# Shaping an antibody against phage shock protein E

The target is phage shock protein E from Chitinophagaceae, or possibly one domain of it.

Target sequence: MKTIQEIINSGEAMVIDVRTSSEFSIAHYPDAINIPLDELPKHLDQLKGSNKSIILYCRSGNRSGIGMNFLHQQGLKDVYNGGGLSDMLQYKN

Starting antibody Fv: VH: QVQLVQSGAEVKKPGASVKVSCKVSGYSIKYLAIHWVRQAPGKGLEWMGGFIPVLNLAIYAQKFQGRVTMTEDTSTDTAYMELSSLRSEDTAVYYCATPVNGEYDLTNYDPWGQGTLVTVSS VL: QSVVTQPPSVSAAPGQKVTISCSGSSSNSGIEEVSWYQQLPGTAPKLLIYDENKRPSGIPDRFSGSKSGTSATLGITGLQTGDEADYYCGTADSKEVTPVFGGGTKLTVL

Backbone model:
């Protein structure tokens, strides 16, 4: 099983912030891609085509957990819930 | 003001299925997540699952995975919860409820439906 | 089995104050976001407190909520006989991303 730290260390992770664009503009994980949760369906082709491990995060982990469940339902299995921005910022890069 | 009105009480035999409805008024259900919570007699509240229409996504508690289906009908603004393979332990009041802080809120629920008693007996 | 623990019962005289606690089952598992519900006999749960400490319109200020570290607390002052009810906290398990309710607390006003 891969941990969030291991996935980040691989250098091949796609980190997605599922918060609003307003939240993202205030502060976010370095190099994260902002895809608000309700827009996630229209980015499926991009996400499927990437072949990267996907880490979702939000403010507390709830929105990103819902997003992970959605992507798993769509057949993407290599998707992980990174929790909140504060959790993500504690990982060593 | 959003209101949730549920279907009436049901009596079922073990092995049957039940489908409880929750009609939404004062708002369109297509923008509204509906969660289902049950309460067995003398027991606490137990979350069963929820449906999030913008993602067309149902999330079910592990305990009910494989036995429960949650759907919404936008033409009638009605949510449904169907529980199959009923047992006596499924005797409970079943509530629908909606999140306070938007459709992704997993913590705060208001309003609640009035509840639907489902009795499972032989 | 509930991940979130509440005392099974509390009691106090009219006019007194009580608190009801809500805590995670593991020592390092905190309560992230918390709601509180009052359930009078034979009725649906009623939201008392959302987002840890906010009252919906119509809830008197003698009901209060707070969160500290790994637990949350509902405070009720000026107890009335009509406050006799079951009280539930609600939160979300951040690891499983599922709503969780505490086991409930029966308040008796003596």
């Amino acid at each position: 099983m891969k941990t969030i730290q291991e996935i980040i260390n691989s250098g091949e992770a796609m980190v997605i912030d599922v918060r609003t664009s307003s939240e993202f503009s205030i502060a976010h994980y370095p190099d994260a891609i902002n895809i608000p949760l309700d827009e996630l369906p229209k980015h499926l082709d991009q996400l499927k085509g990437s072949n990267k491990s996907i880490i979702l995060y939000c403010r507390s982990g709830n929105r990103s957990g819902i997003g992970m469940n959605f992507l798993h339902q769509q057949g993407l299995k290599d998707v992980y819930n990174g929790g909140g921005l504060s959790d993500m910022l504690q990982y060593k890069n | 003001q959003v209101q949730l009105v549920q279907s009436g009480a049901e009596v079922k035999k073990p092995g049957a299925s039940v489908k409880v409805s929750c009609k939404v008024s004062g708002y369109s259900i297509k923008y509204l997540a509906i969660h289902w919570v049950r309460q067995a007699p003398g027991k606490g509240l137990e979350w069963m699952g929820g449906f999030i229409p913008v993602l067309n996504l149902a999330i079910y508690a592990q305990k009910f995975q494989g036995r429960v289906t949650m759907t919404e009908d936008t033409s009638t603004d009605t949510a449904y919860m169907e529980l199959s393979s009923l047992r006596s332990e499924d005797t409970a009041v079943y509530y629908c409820a909606t999140p306070v802080n938007g459709e992704y809120d997993l913590t705060n629920y208001d309003p609640w439906g009035q509840g639907t008693l489902v009795t499972v007996s032989s | 089995q509930s991940v979130v623990t509440q005392p099974p019962s509390v009691s106090a005289a009219p006019g007194q104050k009580v608190t009801i606690s809500c805590s995670g089952s593991s020592s390092n598992s905190g309560i992230e976001e918390v709601s509180w519900y009052q359930q009078l006999p034979g009725t649906a749960p009623k939201l008392l407190i959302y987002d840890e400490n906010k009252r919906p319109s119509g809830i008197p200020d003698r009901f209060s909520g707070s969160k500290s570290g790994t637990s949350a607390t509902l405070g009720i002052t000026g107890l009335q006989t009509g406050d006799e009810a079951d009280y539930y906290c609600g939160t979300a398990d951040s690891k499983e991303v599922t709503p969780v309710f505490g086991g409930g607390t029966k308040l008796t006003v003596l």

The target site includes a helical surface bearing Leu37, Asp38, Pro41, Ile66 and Phe70, and a more polar stretch from Arg59 to Arg63. Binder residues are marked VH or VL and numbered sequentially along each chain. All structures and binding effects are computed, and none has been tested experimentally.

Each round alters the working design, the best so far, and only favored changes carry forward.

## VH Y104L and VL A92G

Problem: VH Tyr104 rests against target Leu37, Arg63 and Ile66, while VL Ala92 grazes target Asn62. What happens when both shrink?

Solution: The pair is favored by the calculation and joins the working design. VH Leu104 meets target Asp38, VL Glu33 hydrogen-bonds to target Ser60, and VL Asp51 gains a salt bridge to target Arg59, though VH Leu57 leaves target Gln73. Less bulk may let VL settle against the polar stretch, but neither change is tested alone.

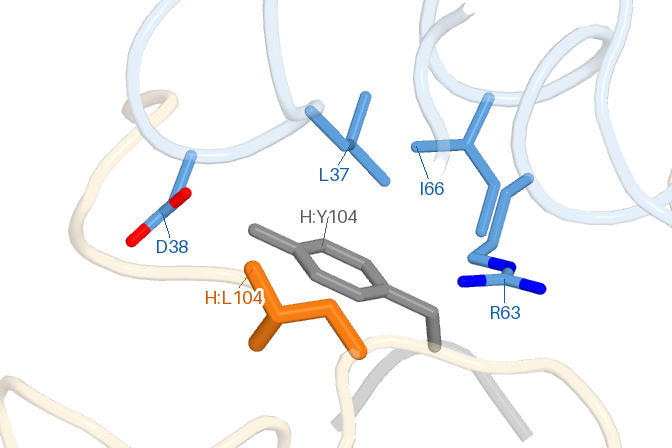
VH Y104L, with the old side chain gray, the new one orange, and target Leu37, Asp38, Arg63 and Ile66 blue. Here and below, any dashes link polar atoms that lie close in one sampled model; the text counts only contacts that most of the models share.

## VH V54L, VH N56T and VL V97L

Problem: VH Val54 touches target Asp38, VH Asn56 makes a backbone hydrogen bond with target Gln73, and VL Val97 lies against target Gly65 and Ile66. How do two leucines and a threonine fare?

Solution: They are strongly disfavored. The two VH positions keep their partners, but VL Leu97 shifts to target Asn81. Among other rearrangements, VH Leu55 loses target Leu37 and VL Glu33 its hydrogen bond to target Asn62. The longer side chains may displace the binder.

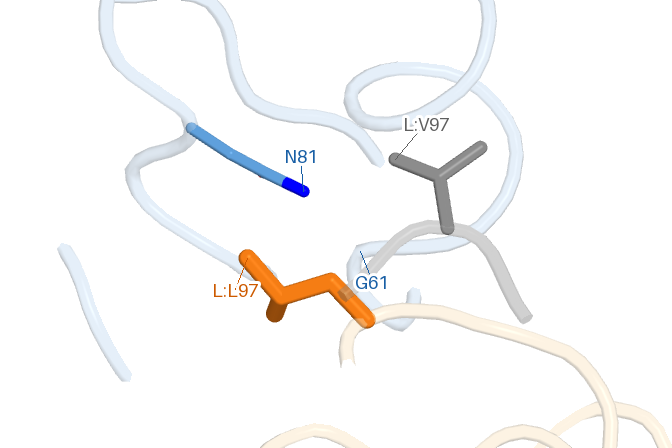
VL V97L near target Gly61 and Asn81, with the old binder superimposed on the new pose.

## VH L55G and VL E32D

Problem: VH Leu55 nestles among target Leu37, Pro41 and Phe70, and VL Glu32 touches target Ser60. What follows from shortening both?

Solution: The calculation strongly disfavors this and finds no reliable binding arrangement. Glycine plausibly leaves the hydrophobic patch uncovered.

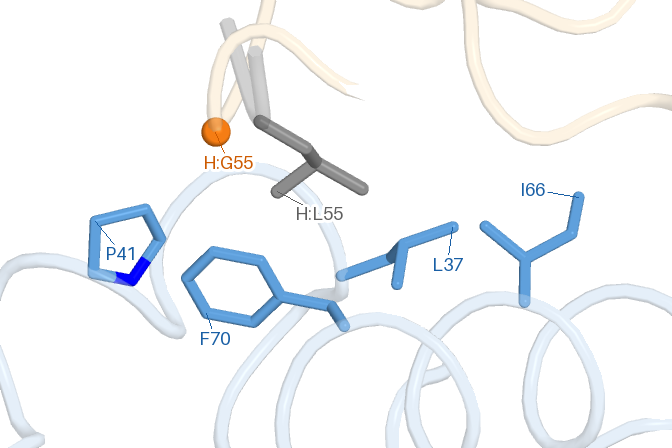
VH L55G overlaid on the earlier pose, with target Leu37, Pro41, Ile66 and Phe70.

## VH I52E, L55I and I59Q

Problem: VH Ile52 contacts target Ile66, VH Leu55 covers the hydrophobic patch, and VH Ile59 brushes target Ile66 and Asn69. What do two polar residues and a leucine isomer do?

Solution: The variant is heavily disfavored, and its placement is uncertain. Burying glutamate against target Ile66 is probably costly, and isoleucine branches nearer the backbone than leucine, which may spoil the fit.

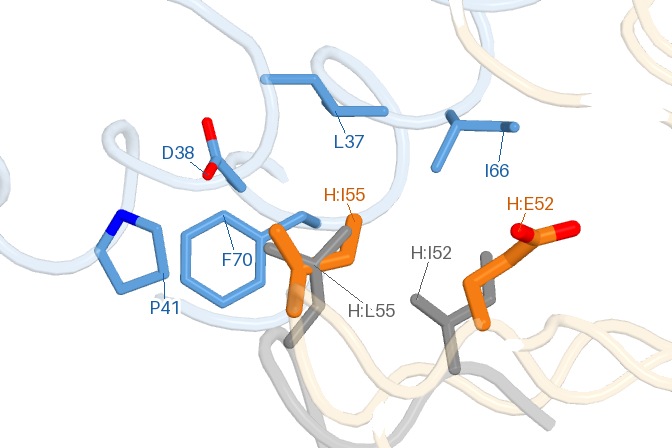
VH L55I and I52E beside target Leu37, Asp38, Pro41, Ile66 and Phe70.

## VL E33R and E52W

Problem: VL Glu33 touches target Arg59 and hydrogen-bonds to target Ser60 and Asn62, while VL Glu52 forms a salt bridge with that arginine. What if both acids are replaced?

Solution: The result is disfavored by a wide margin. VL Arg33 brings positive charge near target Arg59 and Arg63, VL Trp52 finds no lasting partner, and VH contacts with target Asp38 and Gln73 are lost. Repulsion and the missing salt bridge are likely causes.

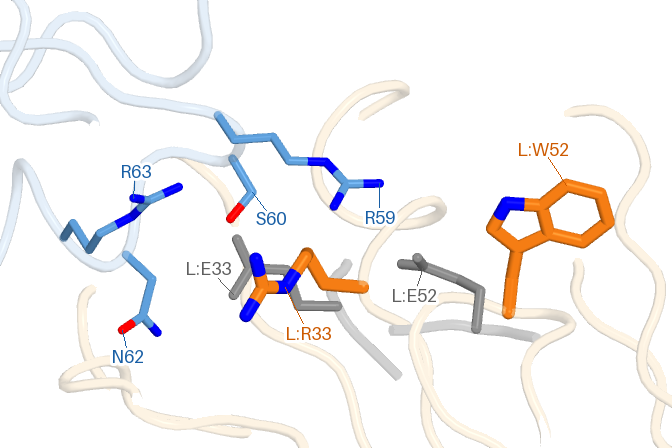
VL E33R and E52W with target Arg59, Ser60, Asn62 and Arg63.

## VH I59V, VL E33W and VL D93E

Problem: VL Glu33 hydrogen-bonds to target Ser60 and Asn62. VH Ile59 skims target Ile66 and Asn69, as VL Asp93 does target Asn62. How does tryptophan fare alongside two conservative changes?

Solution: The calculation sharply disfavors the set. VL Trp33 leans on target Arg59 and Ser60 without hydrogen bonds, and the other two positions stay marginal. VH Ile52 loses target Ile66, and VL Ser94 loses target Gly61 and Asn81. Bulk seems a poor substitute for polar bonding here.

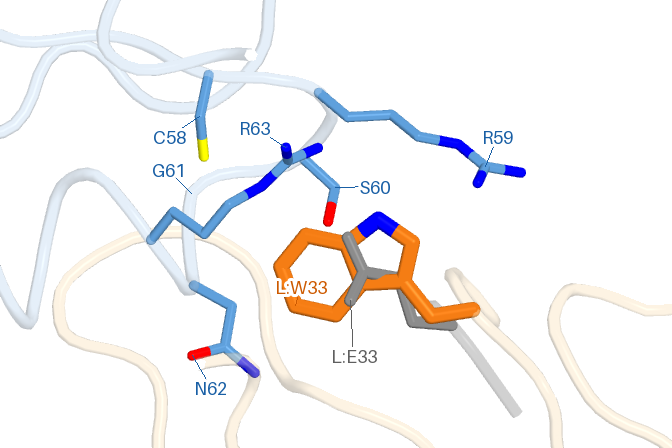
VL E33W beside the target stretch from Cys58 to Arg63.

## VH L55I and L106F

Problem: VH Leu55 sits on target Leu37, Pro41 and Phe70, and VH Leu106 on target Asn62 and Ile66. What if both stay hydrophobic but change shape?

Solution: This is strongly disfavored, with no dependable model of the complex. Shape appears to matter beyond hydrophobicity, although either change could be responsible.

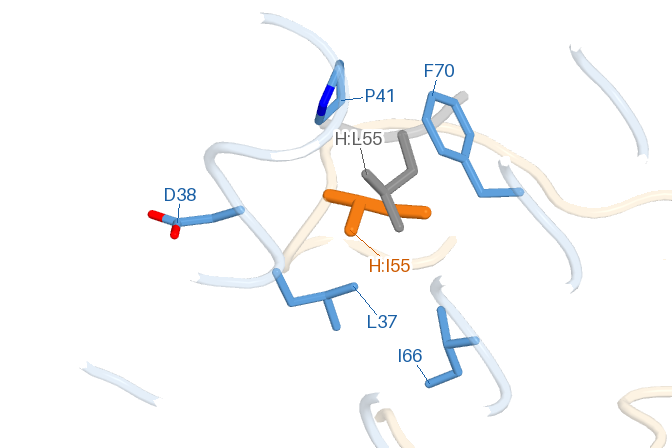
VH L55I with target Leu37, Asp38, Pro41, Ile66 and Phe70.

## VH Y109F, VL G30S and VL E32D

Problem: VH Tyr109 and VL Gly30 have no consistent target contact, while VL Glu32 meets target Ser60. What comes of these modest changes?

Solution: The calculation favors them, and all three are kept. VL Asp32 still meets target Ser60 and the others stay off the interface, so contacts do not explain the gain. Since VL E32D is acceptable here, VH L55G probably caused their earlier joint setback.

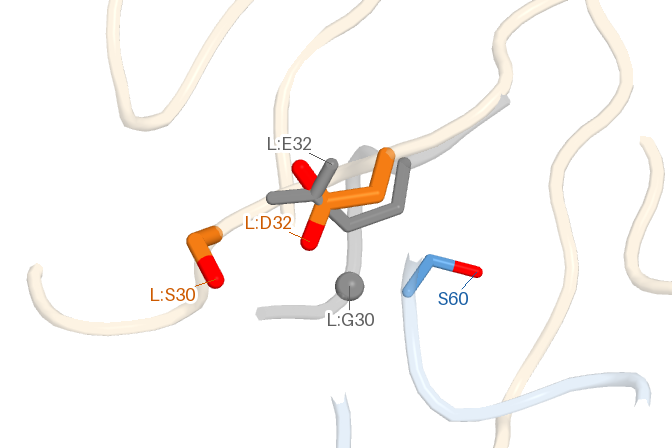
VL E32D and G30S with target Ser60.

## VH L55W and D105H

Problem: VH Leu55 occupies the hydrophobic patch, and VH Asp105 lightly touches target Asn62, Arg63 and Ile66. What is the effect of two rings?

Solution: They are heavily disfavored, and the binder cannot be placed reliably. Tryptophan may overfill a space suited to leucine, though histidine could contribute.

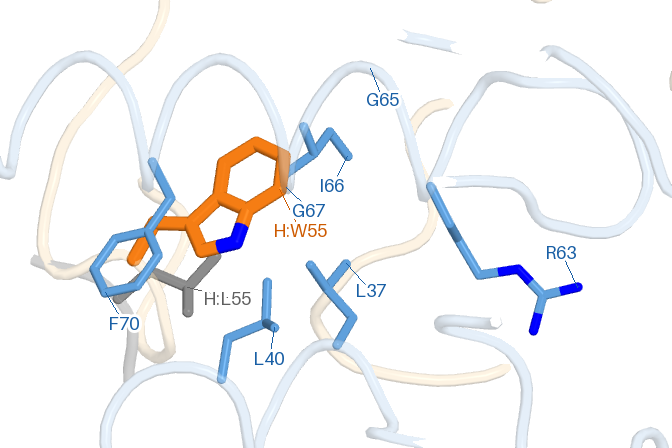
VH L55W overlaid on the earlier pose, near target Leu37, Leu40, Arg63, Ile66 and Phe70.

## VH I59T and VL I31L

Problem: VH Ile59 just reaches target Ile66 and Asn69, and VL Ile31 has no regular target partner. How do threonine and leucine compare?

Solution: The pair is favored and enters the working design. Neither new residue holds a target contact, but VH Asp105 gains a hydrogen bond to target Asn62, and VL Val97 reaches target Asn69. The benefit may come indirectly, through small loop adjustments.

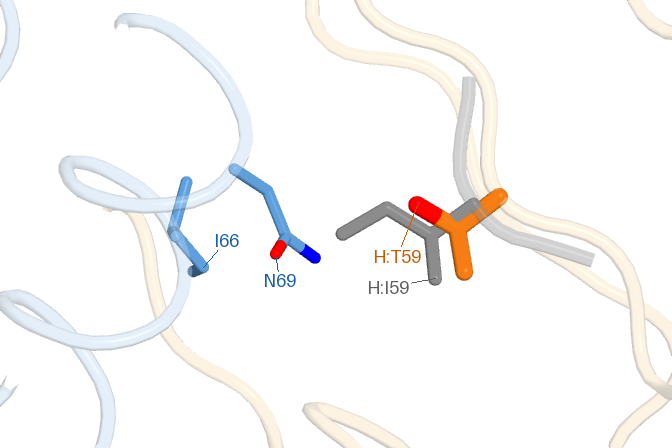
VH I59T with target Ile66 and Asn69.

## VH Y31R and N56D

Problem: VH Tyr31 grazes target Asp38, and VH Asn56 shares a backbone hydrogen bond with target Gln73. What does adding charge at each do?

Solution: The calculation is essentially indifferent, so the working design stands. Both contacts persist, probably because one is peripheral and the other relies on backbone atoms.

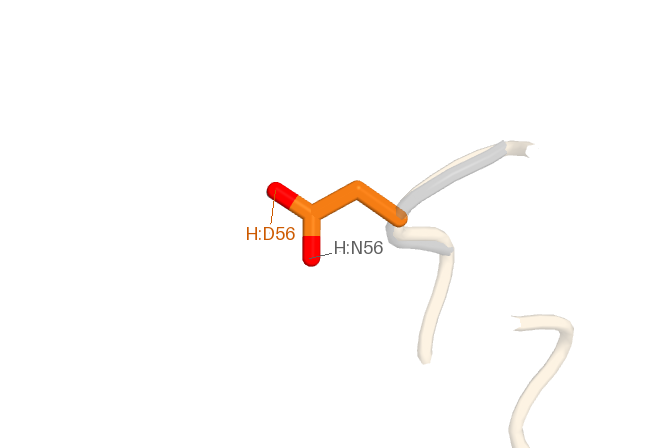
VH N56D, with no target residue close enough to be drawn.

## VH V54R and L55T

Problem: VH Val54 adjoins target Asp38, and VH Leu55 contacts target Leu37, Pro41 and Phe70. How are arginine and threonine received?

Solution: They are strongly disfavored, and no trustworthy pose emerges. Arginine could in principle pair with target Asp38, but small, polar threonine likely covers the neighboring patch poorly.

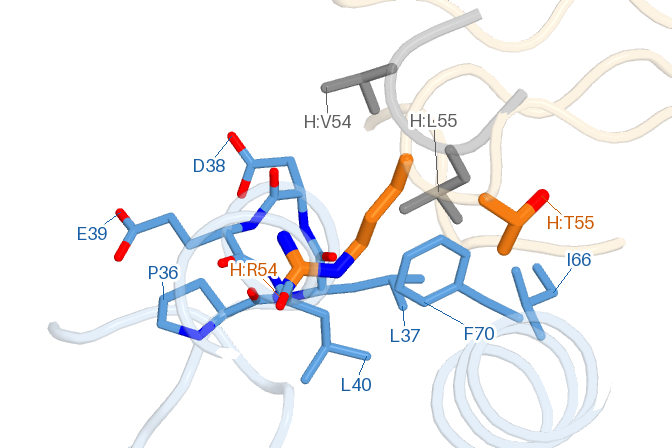
VH L55T and V54R overlaid on the earlier pose, near target Leu37, Asp38, Ile66 and Phe70.

## VH D105Y and VL D32Q

Problem: VH Asp105 hydrogen-bonds to target Asn62, and VL Asp32 lies against target Ser60. What happens when both become neutral?

Solution: The calculation disfavors this by a large margin. VH Tyr105 trades the hydrogen bond for contact with target Arg63, VL Gln32 stays on target Ser60, and VL Ser94 loses target Gly61 and Asn81. Lost bonds and reduced negative charge near the target's arginines may both matter.

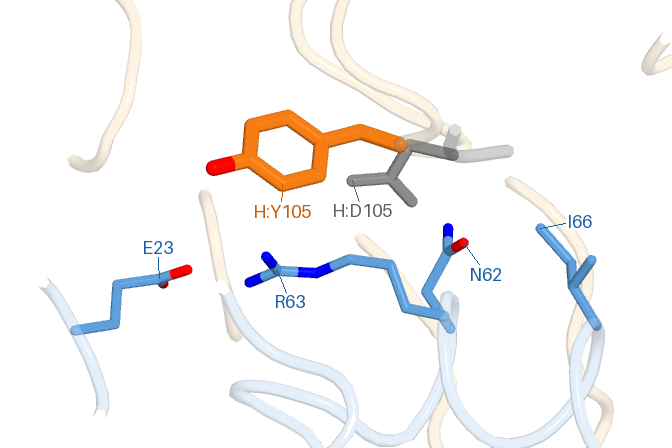
VH D105Y with target Glu23, Asn62, Arg63 and Ile66.

## VH N56L, L57F and L104I

Problem: VH Asn56 bonds to target Gln73, VH Leu57 rests on target Asn69 and Phe70, and VH Leu104 now touches target Leu37 and Asp38. What do these hydrophobic replacements bring?

Solution: Together they are sharply disfavored, leaving the binding geometry unresolved. Phenylalanine might crowd the target helix, but the three effects cannot be separated.

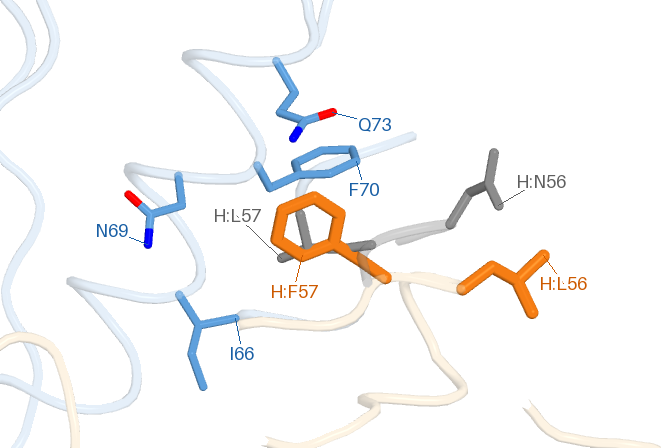
VH L57F and N56L with target Ile66, Asn69, Phe70 and Gln73.

## VH Y31W and L57S

Problem: VH Tyr31 brushes target Asp38, while VH Leu57 covers target Asn69 and Phe70. What if the first grows and the second shrinks?

Solution: The calculation strongly disfavors the pair and yields no convincing complex. Serine probably gives up nonpolar contact with target Phe70, though tryptophan may share the cost.

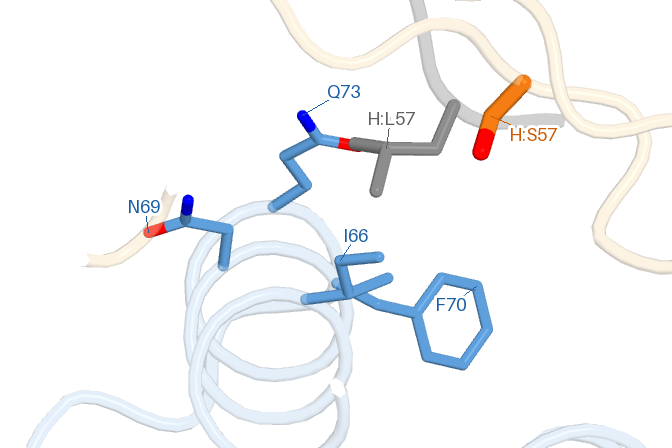
VH L57S with target Ile66, Asn69, Phe70 and Gln73.

## The resulting design

The overall best design carries VH I59T, Y104L and Y109F with VL G30S, I31L, E32D and A92G. It is strongly favored over the start, and its interface is predicted with confidence.

Final sequence: VH: QVQLVQSGAEVKKPGASVKVSCKVSGYSIKYLAIHWVRQAPGKGLEWMGGFIPVLNLATYAQKFQGRVTMTEDTSTDTAYMELSSLRSEDTAVYYCATPVNGELDLTNFDPWGQGTLVTVSS VL: QSVVTQPPSVSAAPGQKVTISCSGSSSNSSLDEVSWYQQLPGTAPKLLIYDENKRPSGIPDRFSGSKSGTSATLGITGLQTGDEADYYCGTGDSKEVTPVFGGGTKLTVL

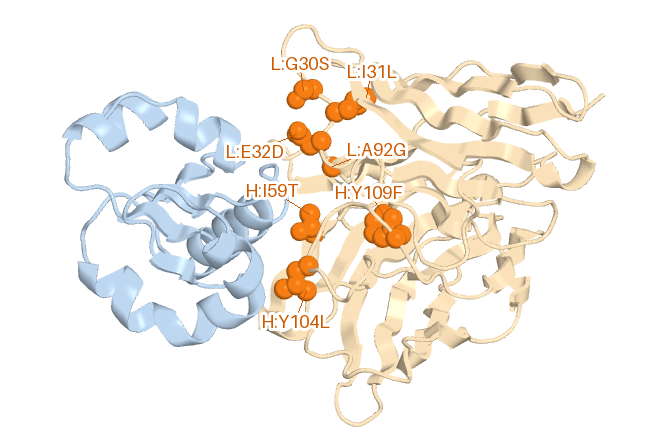
The final complex, with the target pale blue, the binder pale orange, and side chains that differ from the start as orange spheres.

## What this target wants

On the helical surface, the predictions favor medium-sized aliphatic side chains: VH Leu55 on target Leu37, Pro41 and Phe70, VH Leu57 on target Asn69 and Phe70, and VH Leu104 on target Leu37 and Asp38. VH Ile52, VH Leu106 and VL Val97 surround target Ile66.

Along the polar stretch, they favor acids. VL Asp51 and VH Glu103 pair with target Arg59 and Arg63 respectively, while VL Glu33 and VH Asp105 hydrogen-bond to target Ser60 and Asn62. Backbone hydrogen bonds link VH Asn56 to target Gln73 and VL Ser94 to target Asn81.

The predictions argue against replacing VH Leu55 or Leu57, putting large rings at central contacts, or facing the target's arginines with positive charge. Because every round combines changes, these preferences for individual positions remain inferences.